Designing a minibinder against a DUF1934 protein

The target is a DUF1934 domain-containing protein from Candidatus Borkfalkia ceftriaxoniphila.

Target sequence: MNDNRMKRVRVMLETRSDGGGETLDGKGGYEFRKSGSRLYFTADGASFELLTGNDLRIVRKGEVSYELRFCVGEPTECFIETPYGNIHAAVRTDSMQINCSPSHAEINVEYTLGIGGGSSAHSMRFAVLPYFNK

Starting binder: MSESEEKIAKFVDQILLVAKVLNISLEKLLSFLEKNKDWLLEAGFSEEEIEKIYEELKEIIEEEEEEKKKKKK

Computed backbone of the complex, before any changes:
Amino acid sequence: MNDNRMKRVRVMLETRSDGGGETLDGKGGYEFRKSGSRLYFTADGASFELLTGNDLRIVRKGEVSYELRFCVGEPTECFIETPYGNIHAAVRTDSMQINCSPSHAEINVEYTLGIGGGSSAHSMRFAVLPYFNK
Amino acid sequence: MSESEEKIAKFVDQILLVAKVLNISLEKLLSFLEKNKDWLLEAGFSEEEIEKIYEELKEIIEEEEEEKKKKKK
Repeated sequence: MNDNRMKRVRVMLETRSDGGGETLDGKGGYEFRKSGSRLYFTADGASFELLTGNDLRIVRKGEVSYELRFCVGEPTECFIETPYGNIHAAVRTDSMQINCSPSHAEINVEYTLGIGGGSSAHSMRFAVLPYFNK
Repeated sequence: MSESEEKIAKFVDQILLVAKVLNISLEKLLSFLEKNKDWLLEAGFSEEEIEKIYEELKEIIEEEEEEKKKKKK
């Protein structure tokens, strides 16, 4: 039997970098498990899916798509998909805090993104909000 | 607008979207494109079109820098 219960939520995403900051929010779902949680939402014409566990995976699907994998102490790679081809990025996870329970989720990650020999520092914060409360 | 000019404009818009999505500066993407000219050739752009792409992106970067200076005032 599937023991999952997908809870309807709103998800807030805050991003920051030297390219600026942005706050997005959208309706989605949250599924808590001791082995790892799943969070998804749609915002700004794209869908986002997060999977927590030994690492953190964030999948964006839209006109520009990617999958980011965060693991402190382990460099990872990201291929950003565009209509004109893929852009390769190197990912270094600088810090990661995953606070998930049956009723609450907050995920913070700080990372360095390397593209074309340059690098930039980034942060993302995902937070679950009550579905009916903005 | 010519077919070539329309193609360049669509590509520049796409690069602006990539910068927004990744939350990185347009300067970093321009640097990538300048170091990876083959990527642009494979995407279907001629050498002349590629030079125009660089020019367009540089102009946008300059405009963004001027806007930041105005806001600091």

All structures and binding outcomes here are computed predictions, not laboratory measurements.

The first mutant makes V21→L, L22→W, F32→T and K35→W in the starting binder, our baseline. The predicted verdict is an impaired binder. W22 reaches further, to target Y111, L113 and H122, but T32 gives up the packing against target I87, and W35 loses the hydrogen bond to target G116. The binder also shifts position.

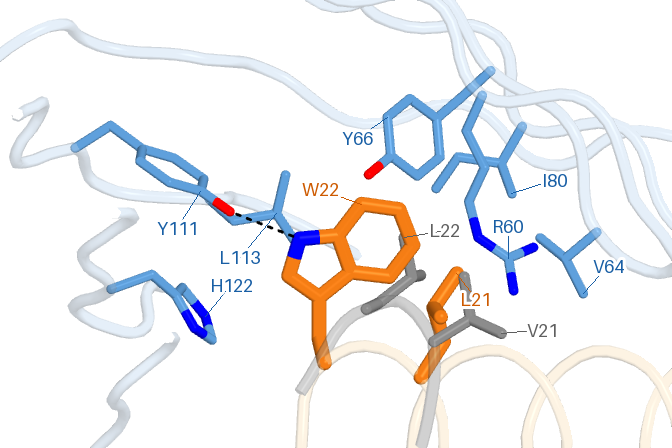
L22→W and V21→L near target Y66 and I80, with old side chains gray, new ones orange and target residues blue. Each close-up shows one of several predicted models, with close polar atoms joined by dashes; only those that persist from model to model count as bonds in the text.

Combining Q14→N, K20→P, I24→L and K35→I is predicted to reduce affinity sharply. P20 loses the salt bridges to target E22 and D44, and binder N23 loses hydrogen bonds to target S17 and G20. Proline may also distort the first helix, though its effect is not isolated.

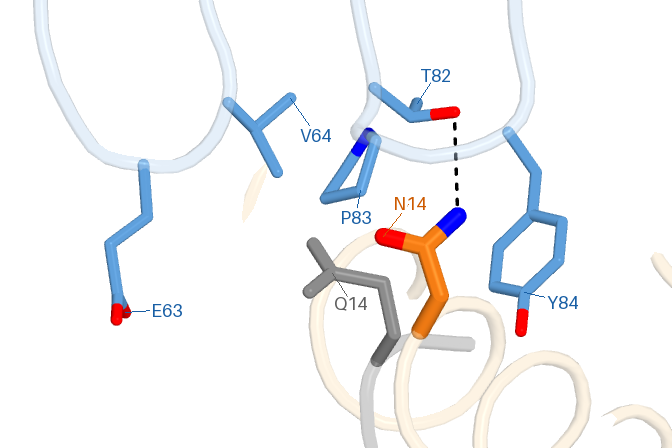
Q14→N near target E63, T82, P83 and Y84.

Together, F11→V, L22→V, F32→W and A43→V are a predicted loss for binding. Most contacts survive, but the shorter V22 keeps target I80 without reaching Y66, and binder W39 slips off target N86. Looser packing is a plausible cause.

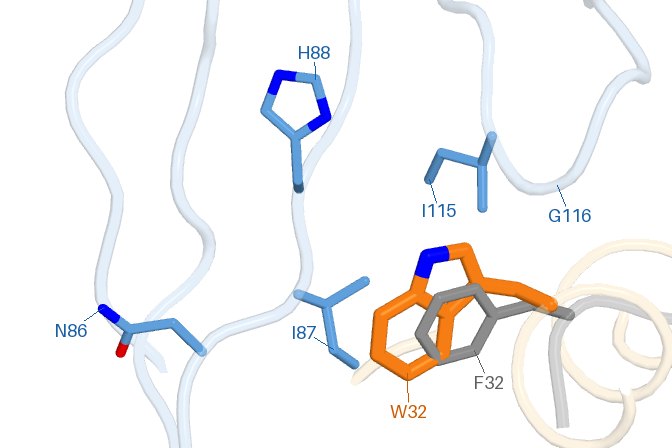
F32→W near target I87, I115 and G116.

The next mutant carries K10→N, Q14→M, K20→E and F32→Q, and is modelled as strongly destabilizing for binding. E20 puts a negative charge beside target E22 and D44, probably turning attraction into repulsion. Q32 also loses the packing against target I87.

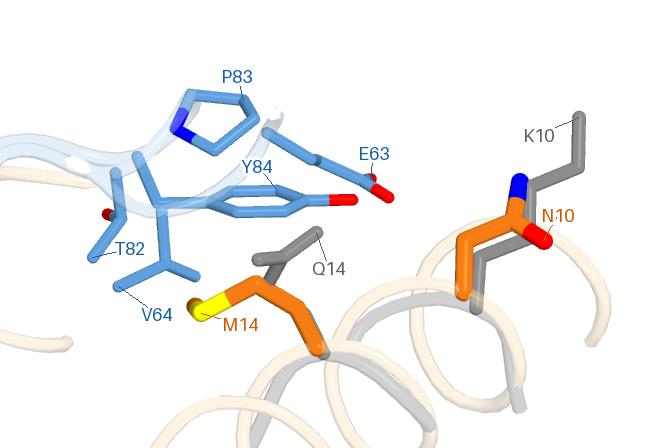
Q14→M and K10→N near target T82, P83 and Y84.

For F32→R alone, the computed verdict is a weaker binder. On the second helix, phenylalanine lies against target I87, I115 and G116. Arginine instead hydrogen-bonds to the I115 backbone and lies along target G116 to S119, and the binder shifts. The polar contact seems a poor substitute for covering the isoleucines.

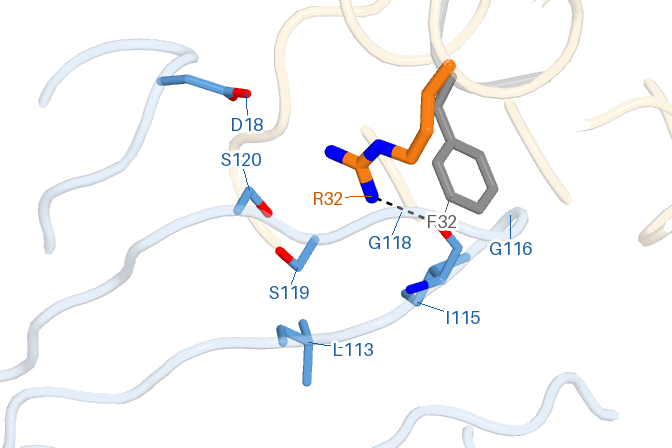
F32→R near target I115, G116 and S119, with the old binder overlaid on the new pose.

V21→R is expected to lower affinity. Valine, on the first helix, nestles among target R60, V64 and Y66. Arginine gains a salt bridge to target E63 but leaves Y66 and brings like charge close to R60, while binder K20 loses its salt bridges. These costs apparently outweigh the new pairing.

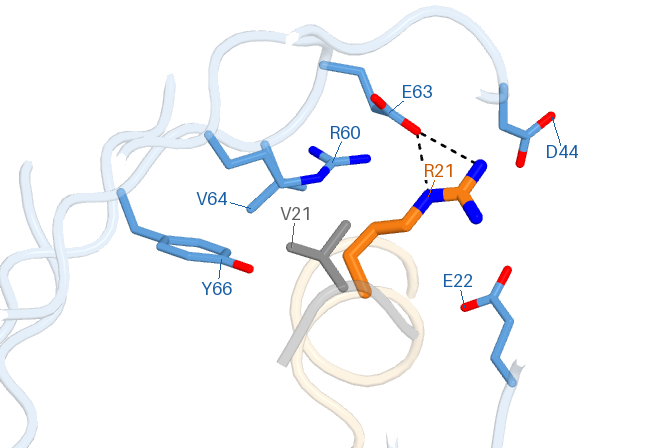
V21→R near target R60, E63, V64 and Y66.

F11→Y, L22→I, N23→Q and K35→R amount to a large predicted loss for binding. I22 leaves target Y66, R35 drops the hydrogen bond to target G116, and binder W39 loses both its packing on target Y84 and its hydrogen bond to N86. New bonds from Q23 to target T15 and E22 do not appear to compensate.

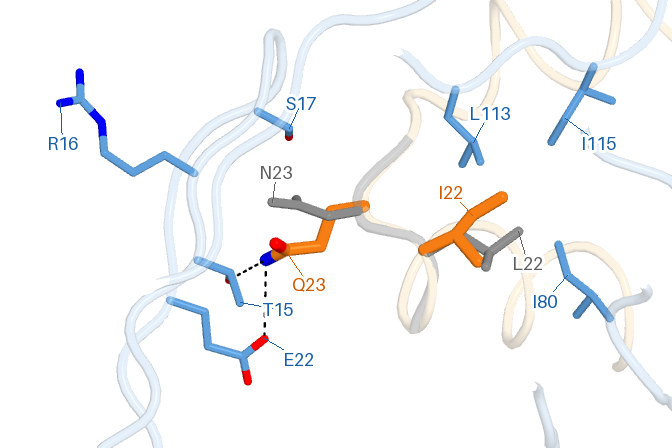
N23→Q and L22→I near target T15, S17, E22 and I80.

With L17→E, L22→M, W39→F and K72→S, the prediction is neutral for binding. M22 still touches target Y66 and I80, and F39 covers target Y84 to I87 without tryptophan's hydrogen bond. E17 retains target V64, and position 72 makes no steady contact. Preserved packing may explain the tolerance. The baseline stays.

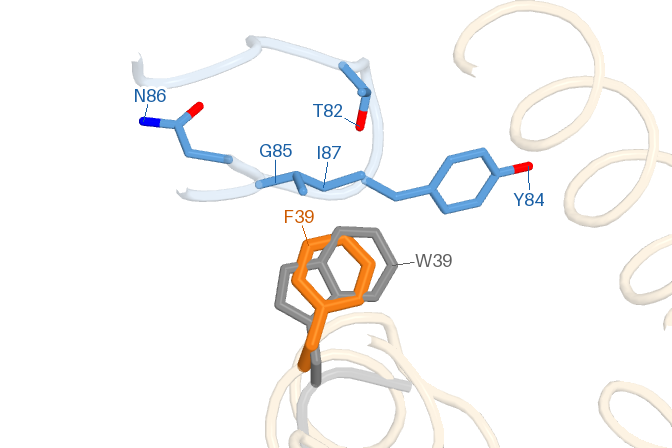
W39→F near target Y84, G85, N86 and I87.

The mutant with K10→Q, K20→H, N23→Q and F45→V is predicted to be a badly impaired binder. H20 offers a hydrogen bond to target D44 in place of lysine's salt bridges, and V45, in a loop, no longer reaches target Y84. Either loss could matter.

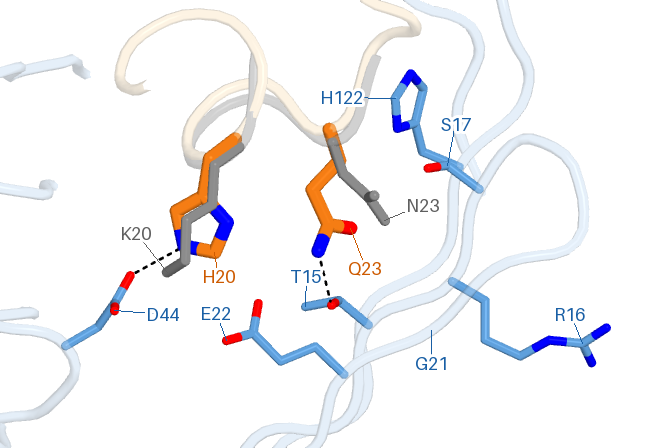
N23→Q and K20→H near target T15, S17, E22 and D44.

I24→V leaves computed affinity about the same and is not kept. Both side chains merely graze target L113, I115, S120 and H122, so trimming this loop residue probably sacrifices little.

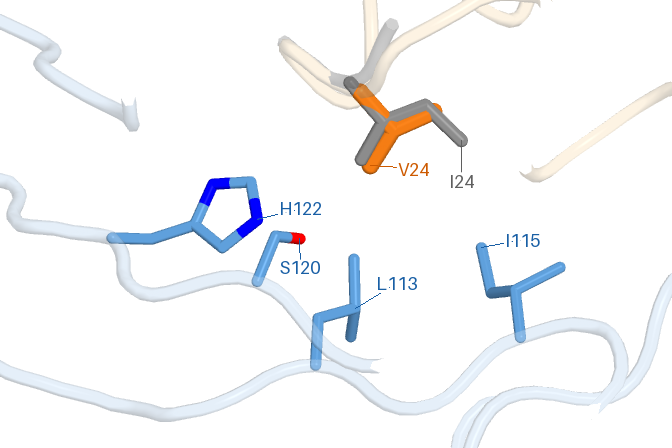
I24→V near target L113, I115, S120 and H122.

F11→S, K20→Y, I24→T and A43→V are a heavy loss for predicted binding. The mutant cannot be placed reliably on the target, so its contacts offer no explanation. It does lack the ring that met target Y84 and the charge that paired with target E22 and D44.

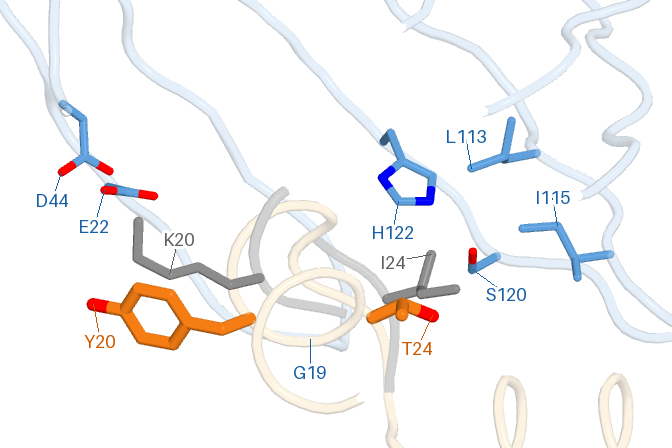
I24→T and K20→Y near target E22, D44 and H122, with the mutant overlaid on the baseline's pose.

K28→R, on the second helix, is modelled as neutral for binding and is not adopted. Lysine's salt bridge to target D18 gives way to hydrogen bonds with target S120 and the backbone of L113, G118 and S119, apparently an even trade.

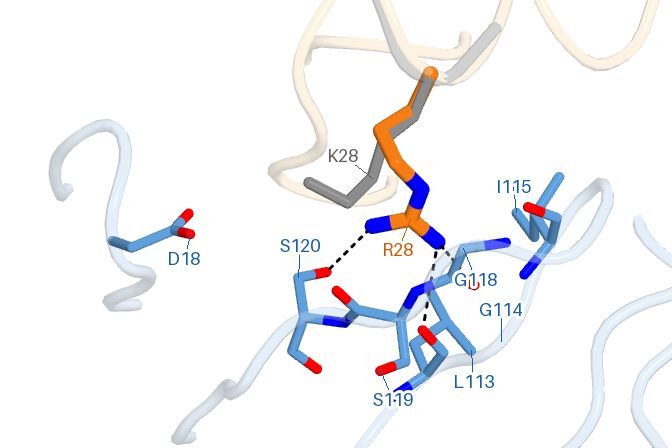
K28→R near target D18, G118, S119 and S120.

For I24→L, the predicted verdict is an equivalent binder. Leucine settles against target H122, which isoleucine only brushes, but that contact seems to add little. The baseline is unchanged.

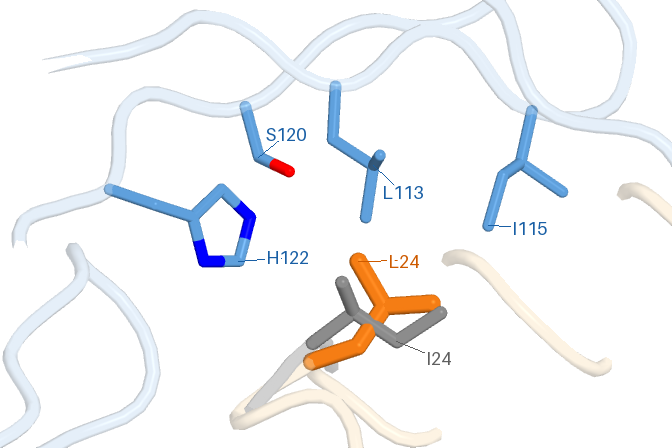
I24→L near target L113, I115 and H122.

A43→R is predicted to reduce affinity greatly. Alanine, on the third helix, sits against target Y84. Arginine keeps that contact and adds a hydrogen bond to the Y84 backbone, so the contacts alone do not explain the drop.

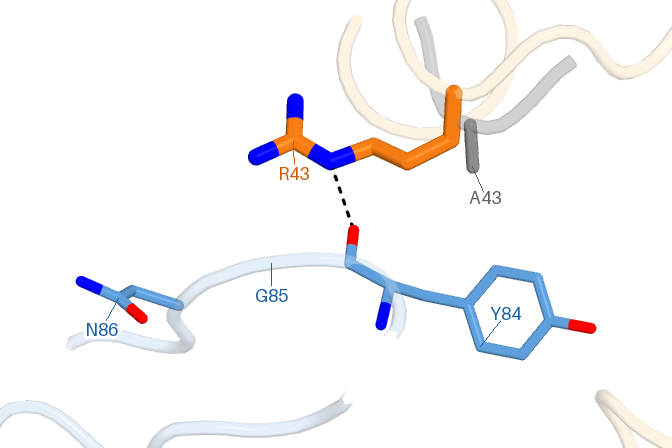
A43→R near target Y84, G85 and N86.

A43→E is a large computed loss for binding. Glutamate still touches target Y84, but binder W39 no longer does, and binder K20 loses its bridge to target E22. Since either charge fares badly, position 43 probably needs a small, nonpolar side chain.

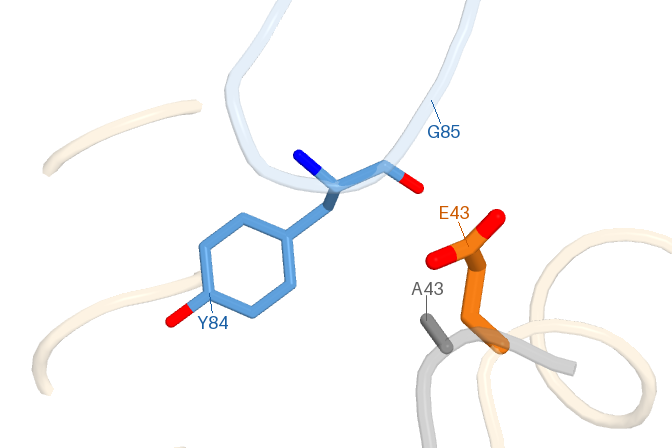
A43→E near target Y84 and G85.

K28→I is predicted to stabilize binding and becomes the baseline. The salt bridge to target D18 and the contacts with S119 and S120 disappear, and isoleucine rests against target I115. Burying nonpolar surface here may be worth more than a salt bridge that must compete with water.

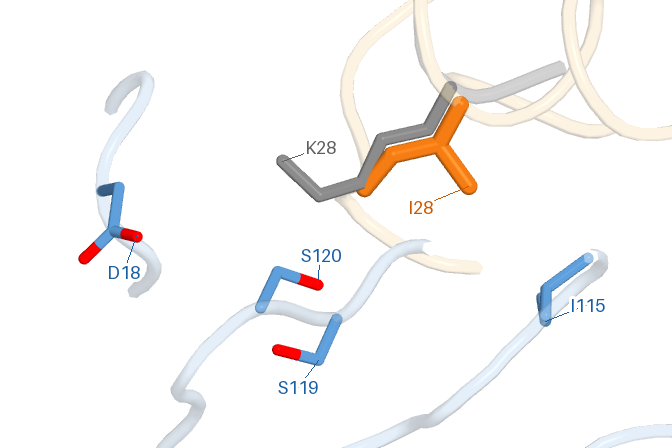
K28→I near target D18, I115, S119 and S120.

Adding F11→Y, Q14→N, F32→L and K35→R to this baseline gives a much weaker predicted binder. N14 loses target E63 and P83, and R35 loses the hydrogen bond to target G116. Binder W39, though unchanged, loses its packing on target Y84 and G85 and its hydrogen bond to N86. No single change can be blamed.

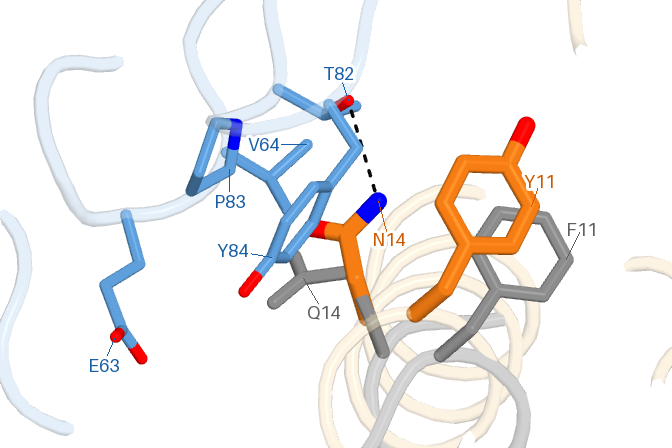
Q14→N and F11→Y near target E63, P83 and Y84.

Q14→V, N23→E, F32→W and E56→R, also made on the K28→I baseline, enhance predicted affinity and are kept. V14 retains target P83 and Y84, and W32 covers target I87 and I115. E23 gains a hydrogen bond to target T15 but lies near the like charge of E22. R56 makes no steady contact, and binder K35 loses its bond to target G116. Better nonpolar packing may be responsible, but the contacts do not settle it and no change is isolated.

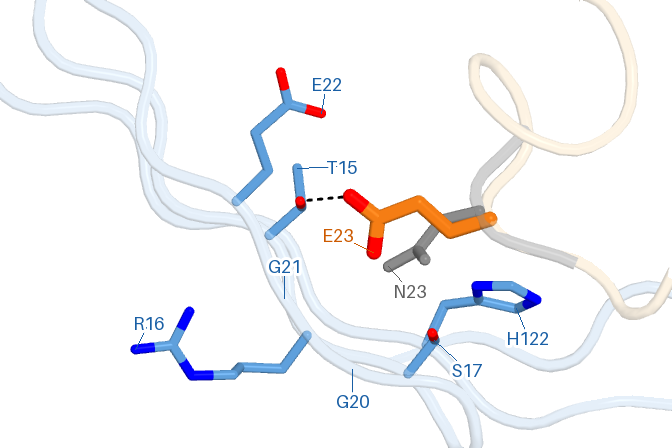
N23→E near target T15, S17 and E22.

The best design therefore carries Q14→V, N23→E, K28→I, F32→W and E56→R. It is predicted to bind better than the start, with a confidently modelled interface.

Final binder: MSESEEKIAKFVDVILLVAKVLEISLEILLSWLEKNKDWLLEAGFSEEEIEKIYERLKEIIEEEEEEKKKKKK

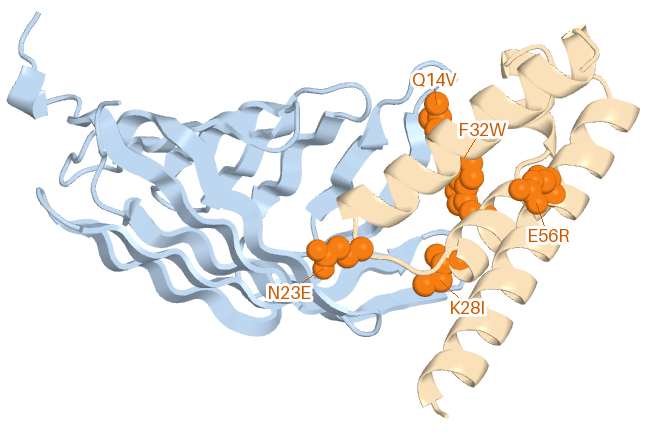
The final complex, with the target pale blue, the binder pale orange and side chains that differ from the start as orange spheres.

The predictions favor a largely nonpolar binder face. Binder F11, V14, W39, A43 and F45 gather around target Y84, with alanine preferred at 43 and phenylalanine apparently tolerated at 39. Binder L17, V18, V21 and L22 cover the patch formed by target V64, Y66 and I80, where methionine also seems to fit at 22. Isoleucine at 28 and an aromatic ring at 32 suit the target's I87 and I115 patch.

Among polar contacts, the predictions favor keeping binder K20 opposite target E22 and D44, although it is only ever replaced alongside other changes. Binder position 23 hydrogen-bonds to the target strand around S17, and neighboring 24 accepts similar aliphatic residues. The predictions argue against arginine at 21 or 32, against either charge at 43, and against giving up nonpolar packing merely to add a hydrogen bond or salt bridge.